The binder covers a stretch of beta strands and a neighbouring helix on a DUF4911 domain-containing protein from Desulfonatronovibrionaceae. It is an antibody Fv, and both of its chains reach this surface.

Target sequence: MSFTPLFSRRVYVELERKDIALFKFLLESMDNLAYMSVVDKYRAVVQLVYAPGSEDDLDNFLAAAGREINLKVVYRGALKNEKNF

Starting binder: VH: EVQLVESGGGLVQPGGSLRLSCAASGFGFTAFAMNWVRQAPGKGLEWVGEIRNKSYSYTTHYAESVKGRFTISRDDSKNSLYLQMNSLKTEDTAVYYCARGTVGVNRDGSTLITIGPWGQGTTVTVSS VL: DIVMTQTPLSLSVTPGQPASISCKSSQSLLTDYDAYRLNWVLQKPGQSPQRLIYEADNRDSGVPDRFSGSGSGTDFTLKISRVEAEDVGVYYCMQGYGSVTFGQGTKLEIK

Folding the sequences together gives this model.
């Protein structure tokens, strides 16, 4: 029996390039809060994919991380649907 | 649950001023842009403007119909959004809605705006 | 400013029947994030507006699955597979590219 989640949410965050590794480390300490991928290495834009219902936790994480790292959200949306997603 | 409660509406003469407030709860206010949208009696929805969050230096954007007369501000410590309306015209008569927006920007710097959830609205009547 | 044109402006629908509303923008609403800055909003009689659909085809939380959005570029559609009495109201499409503009609204009534 296969199980495919229907929809996930995404947030794009702009950082400074020097902070990507620290940001990833901080995110990973949060026990499956979001999946990160680098989508523009020159501007240091990362995509965070998270489950619906985790938005408050993600926003709290970003606020806390923003006290240590210059970051800003540049887009919020749904993850684009994929057939086997 | 997200809640947005507008207040401060009333009757005012043309040329007058009025300040609207919106109290927000149920979400991380500082993470979001905020918007004002209005609806004249019997008419459709019209966007008034937005204010972005601290990460964007609280930058504001306005519809041409209100630019120069209306000022949007926010107080993150009070989870509150404000609309200062000056030089009011009869055309400004409407229900004014507070609405949450997400922060977005294209690569070229252009603003991306979303609207929702919405408050219940407060009525402004500009009449002599 | 991007002009949003809705058709029809009025619908009268027998309960249980489908409804479809079209929205056309004067320019593409595609963002750099492979998503369209197009929302659908419902205002029920005597109530404030409520967002139904964001990014053209994603239902907001709590929106019944009989509502669906589709489209790309400049052409977008909201469909209601089986209209219920509670679906009456005015439906607006809305773009948020640079500024915000709404369509004229489509009034849905039960016949």
């Amino acid at each position: 029996m296969s199980f495919t989640p229907l929809f996930s949410r995404r947030v794009y965050v702009e950082l400074e390039r020097k902070d990507i590794a620290l940001f990833k480390f901080l995110l990973e300490s949060m026990d499956n809060l979001a999946y990160m991928s680098v989508v523009d290495k020159y501007r240091a834009v990362v995509q965070l994919v998270y489950a619906p219902g985790s938005e408050d936790d993600l926003d709290n994480f970003l606020a806390a991380a923003g006290r240590e790292i210059n970051l800003k959200v540049v887009y919020r949306g749904a993850l684009k649907n994929e057939k086997n997603f | 649950e997200v809640q947005l409660v507008e207040s401060g509406g009333g009757l005012v003469q043309p040329g007058g001023s009025l300040r609207l407030s919106c109290a927000a709860s149920g979400f991380g206010f500082t993470a979001f842009a905020m918007n004002w949208v209005r609806q004249a009696p019997g008419k459709g929805l019209e966007w008034v403007g937005e204010i972005r969050n601290k990460s964007y230096s609280y930058t504001t954007h306005y519809a041409e119909s209100v630019k120069g007369r209306f000022t949007i501000s926010r107080d993150d410590s009070k989870n509150s959004l404000y609309l200062q309306m000056n030089s009011l015209k009869t055309e400004d008569t409407a229900v004014y809605y507070c609405a949450r927006g997400t922060v977005g920007v294209n690569r070229d710097g252009s603003t991306l705006i979303t609207i929702g959830p919405w408050g219940q609205g407060t009525t402004v009547t500009v009449s002599s | 400013d991007i002009v949003m044109t809705q058709t029809p402006l009025s619908l009268s629908v027998t309960p249980g029947q489908p409804a479809s509303i079209s929205c056309k923008s004067s320019q593409s609403l595609l963002t750099d994030y492979d998503a369209y800055r197009l929302n659908w909003v419902l205002q029920k009689p005597g109530q404030s507006p409520q967002r139904l659909i964001y990014e053209a085809d994603n239902r907001d939380s709590g929106v019944p699955d009989r509502f669906s959005g589709s489209g790309s570029g400049t052409d977008f559609t909201l469909k209601i597979s089986r209209v219920e009495a509670e679906d009456v109201g005015v439906y607006y499409c809305m773009q948020g590219y640079g500024s915000v503009t709404f369509g004229q609204g489509t009034k849905l009534e039960i016949k």

All structures and binding changes described here are computational predictions, not observations. Binder residues carry H: for the heavy chain or L: for the light, and target residues have no prefix. Numbering runs sequentially along each chain rather than following an antibody scheme. Each candidate is made from the best design so far, called the parent sequence.

## Candidate 1

Problem: H:Phe32, in CDR-H1, rests against target Arg76. Would H:Phe32Tyr be preferred over the parent sequence for engaging the target?

Solution: Yes, it is predicted to bind better, and the edit is carried forward. The ring stays against Arg76, while the added hydroxyl hydrogen-bonds to Asp59 on the helix, which probably accounts for the gain.

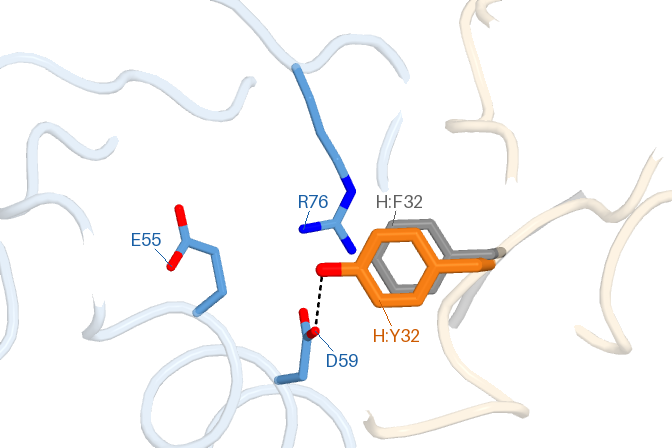
H:Phe32Tyr is shown with the old side chain in gray, the new one in orange, and target Glu55, Asp59 and Arg76 in blue. Here and below, any dashes link polar atoms that lie close in one sampled model; the discussion ignores those that don't recur across predictions.

## Candidate 2

Problem: L:Tyr33, in CDR-L1, lies against Tyr12, Val74 and Tyr75. It hydrogen-bonds to the Val74 backbone and, through its own backbone, to Arg10. Does L:Tyr33Ala retain, exceed or fall short of the binding of the parent sequence?

Solution: Predicted binding falls far short, and no reliable bound arrangement emerges. A methyl group probably cannot replace the ring's broad packing or the hydroxyl's hydrogen bond.

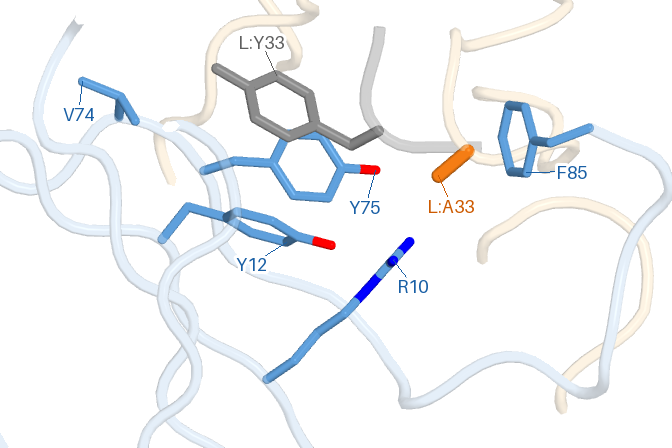
L:Tyr33Ala is overlaid on the parent pose beside Arg10, Tyr12, Val74 and Tyr75.

## Candidate 3

Problem: L:Tyr33Met replaces the same ring, beside Tyr12, Val74 and Tyr75, with a flexible hydrophobic chain. How would you characterise its impact on the bound state?

Solution: The modelled bound state is strongly destabilised, and the binder's placement becomes uncertain. Hydrophobic bulk alone appears insufficient here.

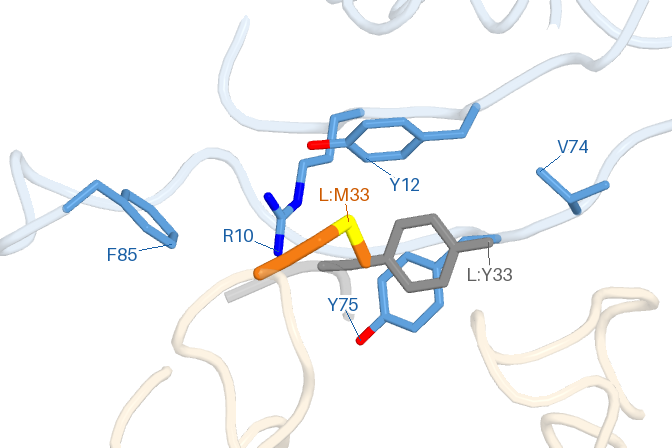
L:Tyr33Met is overlaid on the parent pose near Tyr12, Val74 and Tyr75.

## Candidate 4

Problem: H:Ala31, in CDR-H1, touches Asp59. Is binding up, down or flat after H:Ala31Gln?

Solution: Up, by prediction, and the edit joins the parent sequence. Glutamine reaches both Asp59 and Ala63, a helical turn apart, and H:Tyr32 now also leans on Asp59. Covering more of the helix is the likely benefit.

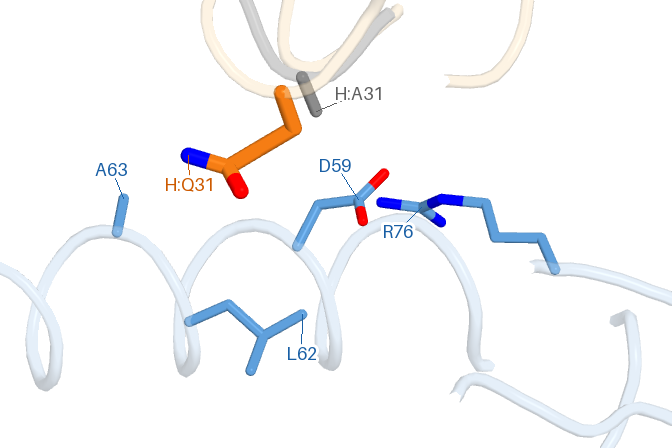
H:Ala31Gln is shown with Asp59, Leu62, Ala63 and Arg76.

## Candidate 5

Problem: H:Gln31 now spans Asp59 and Ala63. Would H:Gln31Gly be preferred over the parent sequence?

Solution: No, the parent is predicted to bind far better. Glycine loses both helix contacts and only grazes Arg76. Together with the alanine result, this suggests that side-chain reach matters here, although glycine may also loosen the loop.

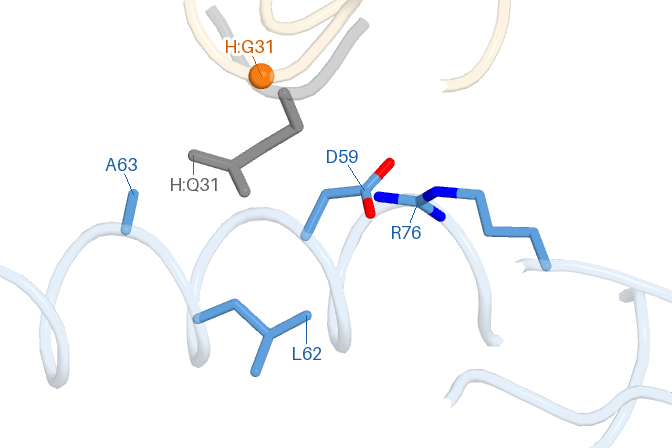
H:Gln31Gly appears beside Asp59, Ala63 and Arg76.

## Candidate 6

Problem: L:Tyr33 sits against Tyr12 and Tyr75 and keeps its hydrogen bonds to Arg10 and Val74. Does L:Tyr33Leu retain, exceed or fall short of the parent's binding?

Solution: It falls far short in the prediction, with no dependable pose. Branched leucine presumably cannot reproduce the fit of a flat ring, and it has no hydroxyl for the Val74 backbone.

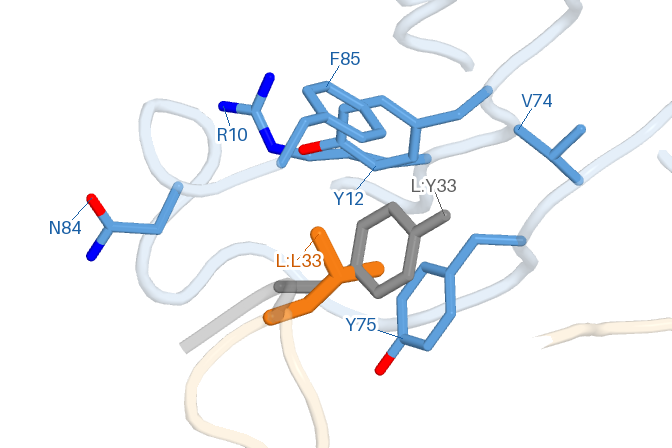
L:Tyr33Leu is shown with Arg10, Tyr12, Val74 and Tyr75.

## Candidate 7

Problem: L:Arg37, in CDR-L1, lies against Tyr75. How does the charge reversal L:Arg37Glu affect the bound state?

Solution: Its computed stability is essentially unaltered, so arginine stays. Glutamate only brushes Tyr75, while L:Tyr54 gains packing against Arg9. Either that compensates, or the arginine contact contributes little.

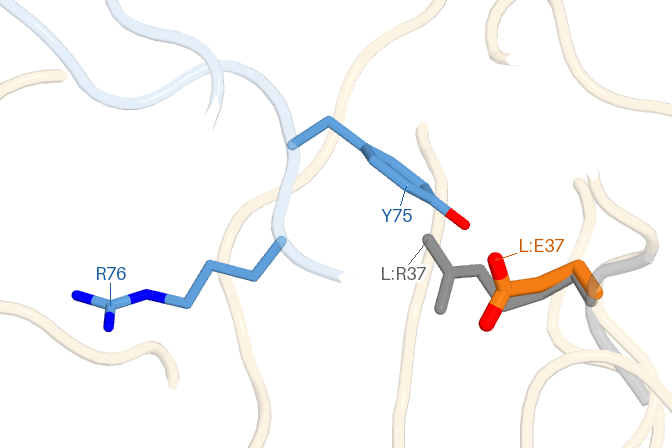
L:Arg37Glu appears beside Tyr75 and Arg76.

## Candidate 8

Problem: L:Asp34, in CDR-L1, makes glancing contact with Arg10 and Lys80. Up, down or flat: binding after L:Asp34Glu?

Solution: Predicted binding is flat, and the edit is not kept. Glutamate offers the same charge and the same faint contacts, which may explain the tie. Elsewhere, H:Ser55 hydrogen-bonds to the Leu71 backbone and L:Glu55 settles against Tyr75, without evident benefit.

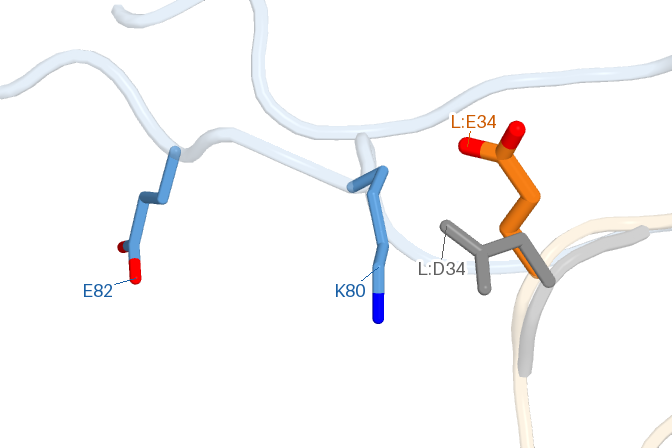
L:Asp34Glu is shown with Lys80 and Glu82.

## Candidate 9

Problem: L:Asp34 remains at the fringe of Arg10 and Lys80. Would L:Asp34Arg be preferred for engaging the target?

Solution: No, the parent sequence is expected to bind far better, and the candidate cannot be placed reliably. Since glutamate is tolerated, the likely cause is a bulky positive group near two positive target residues. Charges can repel without close packing.

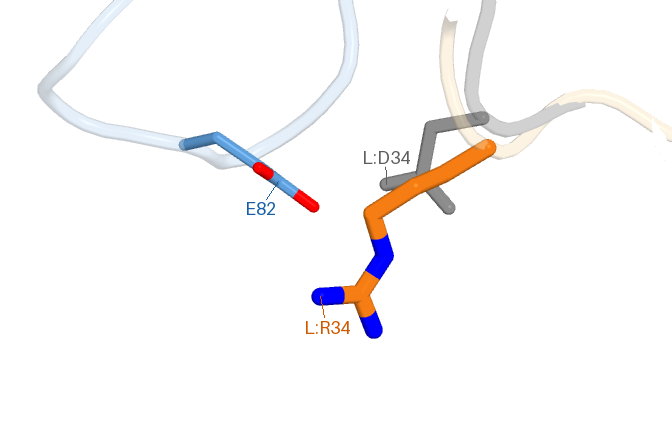
L:Asp34Arg is overlaid on the parent pose near Glu82.

## Candidate 10

Problem: H:Gly28, in CDR-H1, has no consistent contact with the target. Does H:Gly28Val retain, exceed or fall short of the parent's binding?

Solution: It is predicted to exceed it, and the edit is carried forward. Valine joins H:Gln31 and H:Tyr32 against Asp59. The extra packing probably helps, and replacing glycine may also steady the loop.

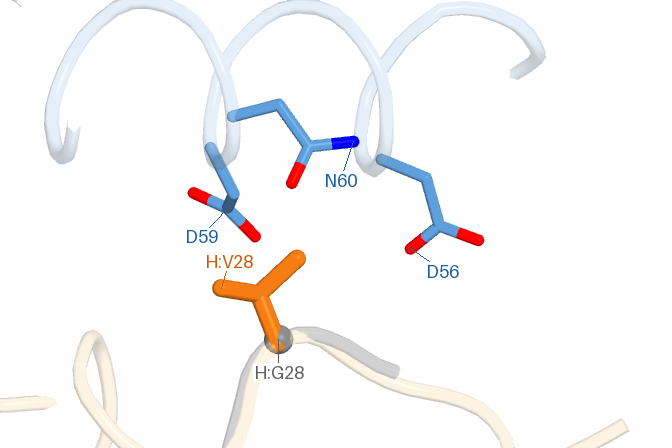
H:Gly28Val appears with Asp56, Asp59 and Asn60.

## Candidate 11

Problem: L:Asn58, in CDR-L2, rests on Ala78. How would you characterise the impact of L:Asn58Thr on the bound state?

Solution: The modelled bound state is about as stable as before, so asparagine stays. Threonine keeps the Ala78 contact and hydrogen-bonds to Lys80, but that bond may merely replace one with water.

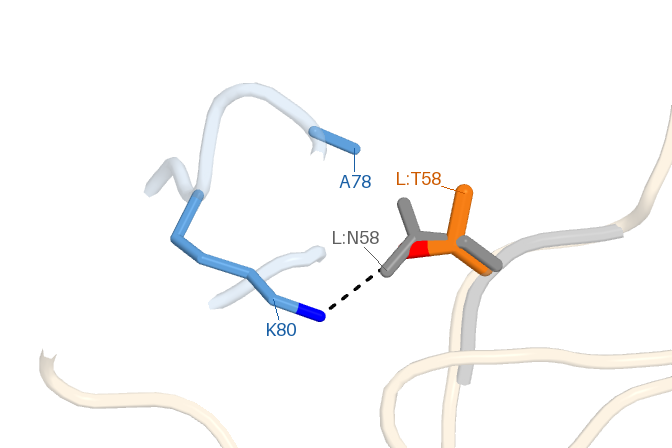
L:Asn58Thr is shown with Ala78 and Lys80.

## Candidate 12

Problem: L:Ala35, in CDR-L1, skims Arg10, Tyr75 and Lys80. Is binding up, down or flat after L:Ala35Ser?

Solution: Flat, as computed, and the parent sequence stands. Serine hydrogen-bonds to Tyr75, and L:Asp34 forms a salt bridge with Lys80. The cost of stripping water from these polar groups may cancel the gain.

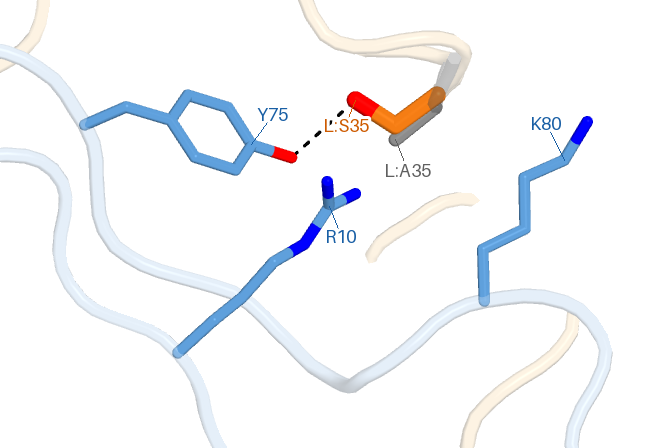
L:Ala35Ser appears beside Arg10, Tyr75 and Lys80.

## Candidate 13

Problem: H:Phe27, in CDR-H1, only just reaches Asp56. Would H:Phe27His be preferred over the parent sequence?

Solution: No; neither is predicted to bind better, and phenylalanine stays. Histidine meets Asp56 just as lightly, suggesting that neither ring contributes much to the interface.

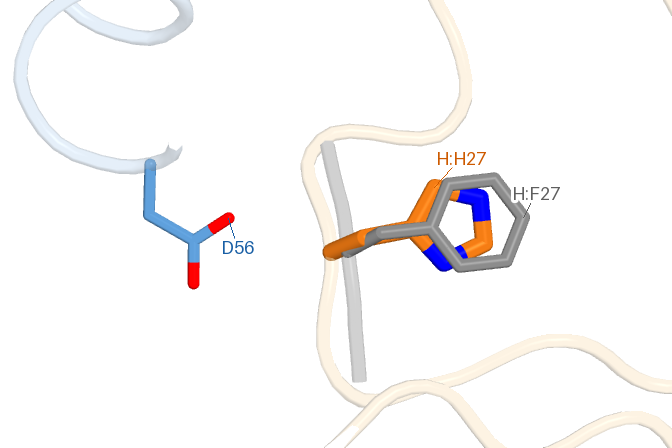
H:Phe27His is shown with Asp56.

## Candidate 14

Problem: H:Gly104, in CDR-H3, lightly touches Val74 and Tyr75. Does H:Gly104Leu retain, exceed or fall short of the parent's binding?

Solution: Predicted binding falls short, so glycine stays. Leucine presses against Tyr75, and the H:Gln31 backbone gains a hydrogen bond to Arg76. However, H:Val103 loses its packing with Val73, H:Leu112 leaves Tyr75, and L:Tyr33 loses its bond to the Val74 backbone. The added bulk seems to displace useful neighbours.

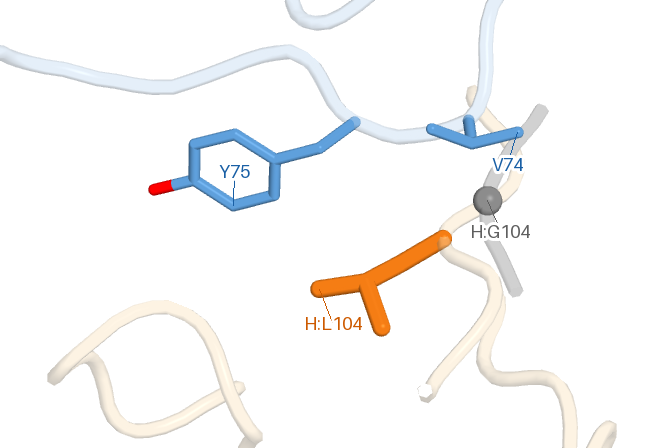
H:Gly104Leu appears beside Val74 and Tyr75.

## Candidate 15

Problem: H:Thr102, in CDR-H3, sits against Arg76. What does H:Thr102Glu do to the bound state?

Solution: Its predicted stability is about the same, and the edit is set aside. Glutamate keeps the Arg76 contact and forms a salt bridge with Arg9, but it also approaches the target's negative Glu55, and a hydrogen bond from L:Arg37 to Tyr75 is lost. These effects plausibly cancel.

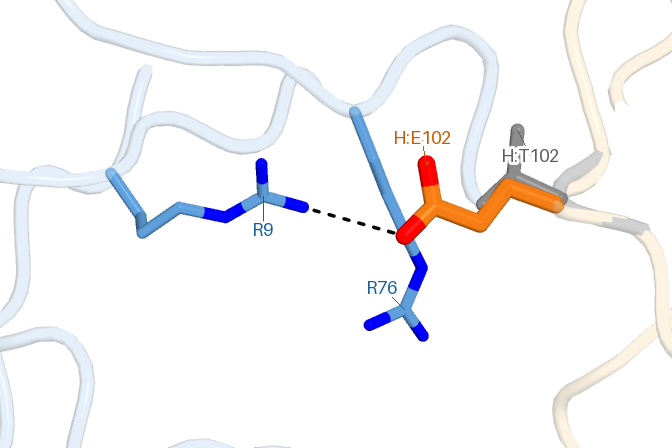
H:Thr102Glu is shown with Arg9 and Arg76.

## Candidate 16

Problem: L:Tyr33Asn puts a polar amide where tyrosine contacts Arg10, Tyr12, Val74 and Tyr75. Is binding up, down or flat?

Solution: Predicted binding is sharply down, with no trustworthy pose. Asparagine can form hydrogen bonds, but is probably too short to match tyrosine's reach and too small to replace its packing.

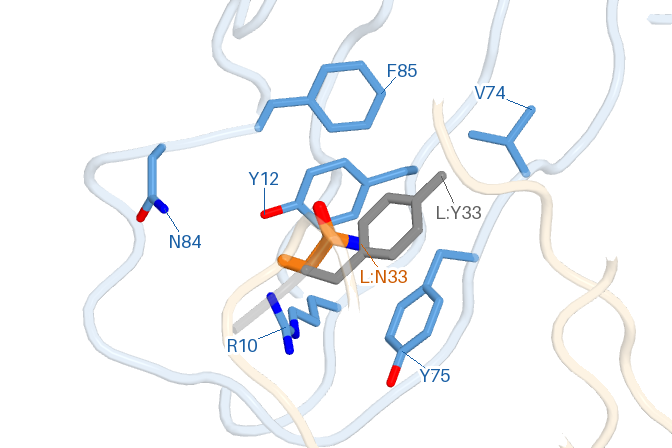
L:Tyr33Asn is overlaid on the parent pose beside Arg10, Tyr12, Val74 and Tyr75.

## Candidate 17

Problem: H:Arg107, in CDR-H3, lies against Arg43, bringing two positive charges together. Would H:Arg107Tyr be preferred over the parent sequence?

Solution: No, the parent is predicted to bind far better, and the candidate's docking is uncertain. The contacts do not explain this, since the edit removes an apparent repulsion.

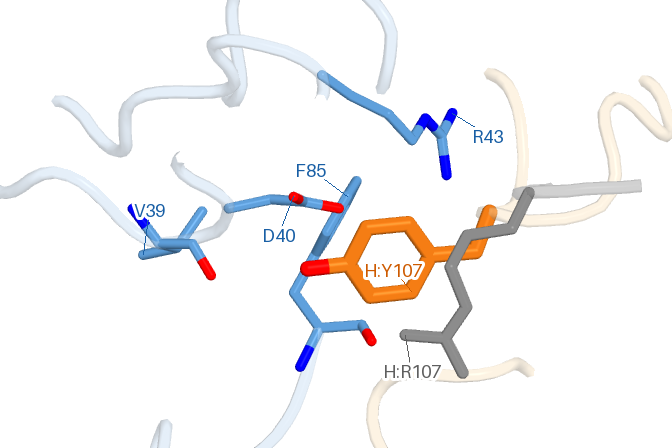
H:Arg107Tyr is overlaid on the parent pose near Val39, Asp40 and Arg43.

## Candidate 18

Problem: H:Arg107 still adjoins Arg43. Does H:Arg107Lys retain, exceed or fall short of the parent's binding?

Solution: It is predicted to retain it, and arginine stays. Lysine hardly meets Arg43, so that packing looks dispensable. Given the tyrosine result, positive charge or a slender, flexible shape may be what matters.

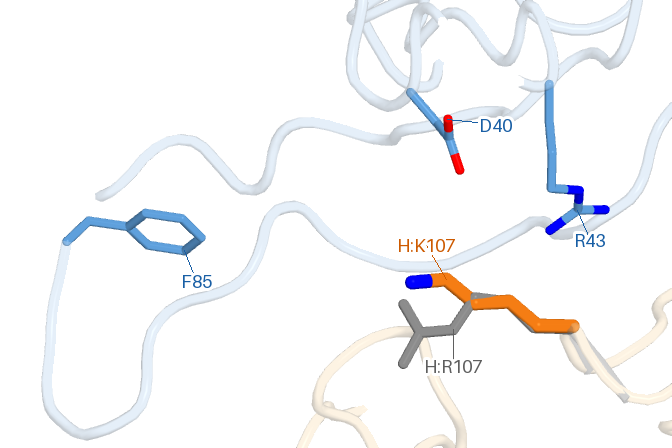
H:Arg107Lys is shown with Asp40, Arg43 and Phe85.

## What this target wants

The best design overall is candidate 10, H:Gly28Val/H:Ala31Gln/H:Phe32Tyr. It is predicted to bind far better than the start, and its interface is modelled with confidence.

Final binder: VH: EVQLVESGGGLVQPGGSLRLSCAASGFVFTQYAMNWVRQAPGKGLEWVGEIRNKSYSYTTHYAESVKGRFTISRDDSKNSLYLQMNSLKTEDTAVYYCARGTVGVNRDGSTLITIGPWGQGTTVTVSS VL: DIVMTQTPLSLSVTPGQPASISCKSSQSLLTDYDAYRLNWVLQKPGQSPQRLIYEADNRDSGVPDRFSGSGSGTDFTLKISRVEAEDVGVYYCMQGYGSVTFGQGTKLEIK

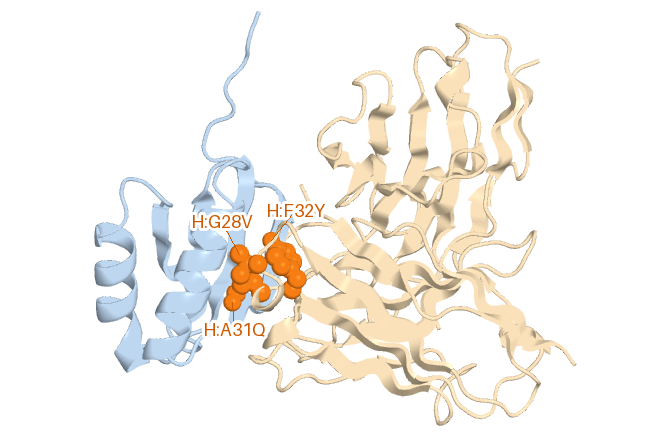
The final complex shows the target in pale blue, the binder in pale orange, and the side chains that differ from the start as orange spheres.

On the helix, the predictions favor CDR-H1 side chains that gather around Asp59: compact H:Val28 for packing, longer H:Gln31 to reach Ala63, and H:Tyr32 to donate a hydrogen bond while its ring lies on Arg76.

On the strands, they favor tyrosine at L:33, with its ring against Tyr12 and Tyr75 and a hydrogen bond to the Val74 backbone. Glycine at H:104 appears to leave room for the surrounding contacts, next to where H:Val105 pairs backbone to backbone with Val74. Either acidic residue suits L:34, and either arginine or lysine suits H:107. Extra polar contacts from L:35, L:58 or H:102 bring no clear predicted gain.

The predictions argue against replacing L:Tyr33 with a small, aliphatic or short polar residue, and against glycine at H:31, arginine at L:34, leucine's bulk at H:104 and tyrosine at H:107.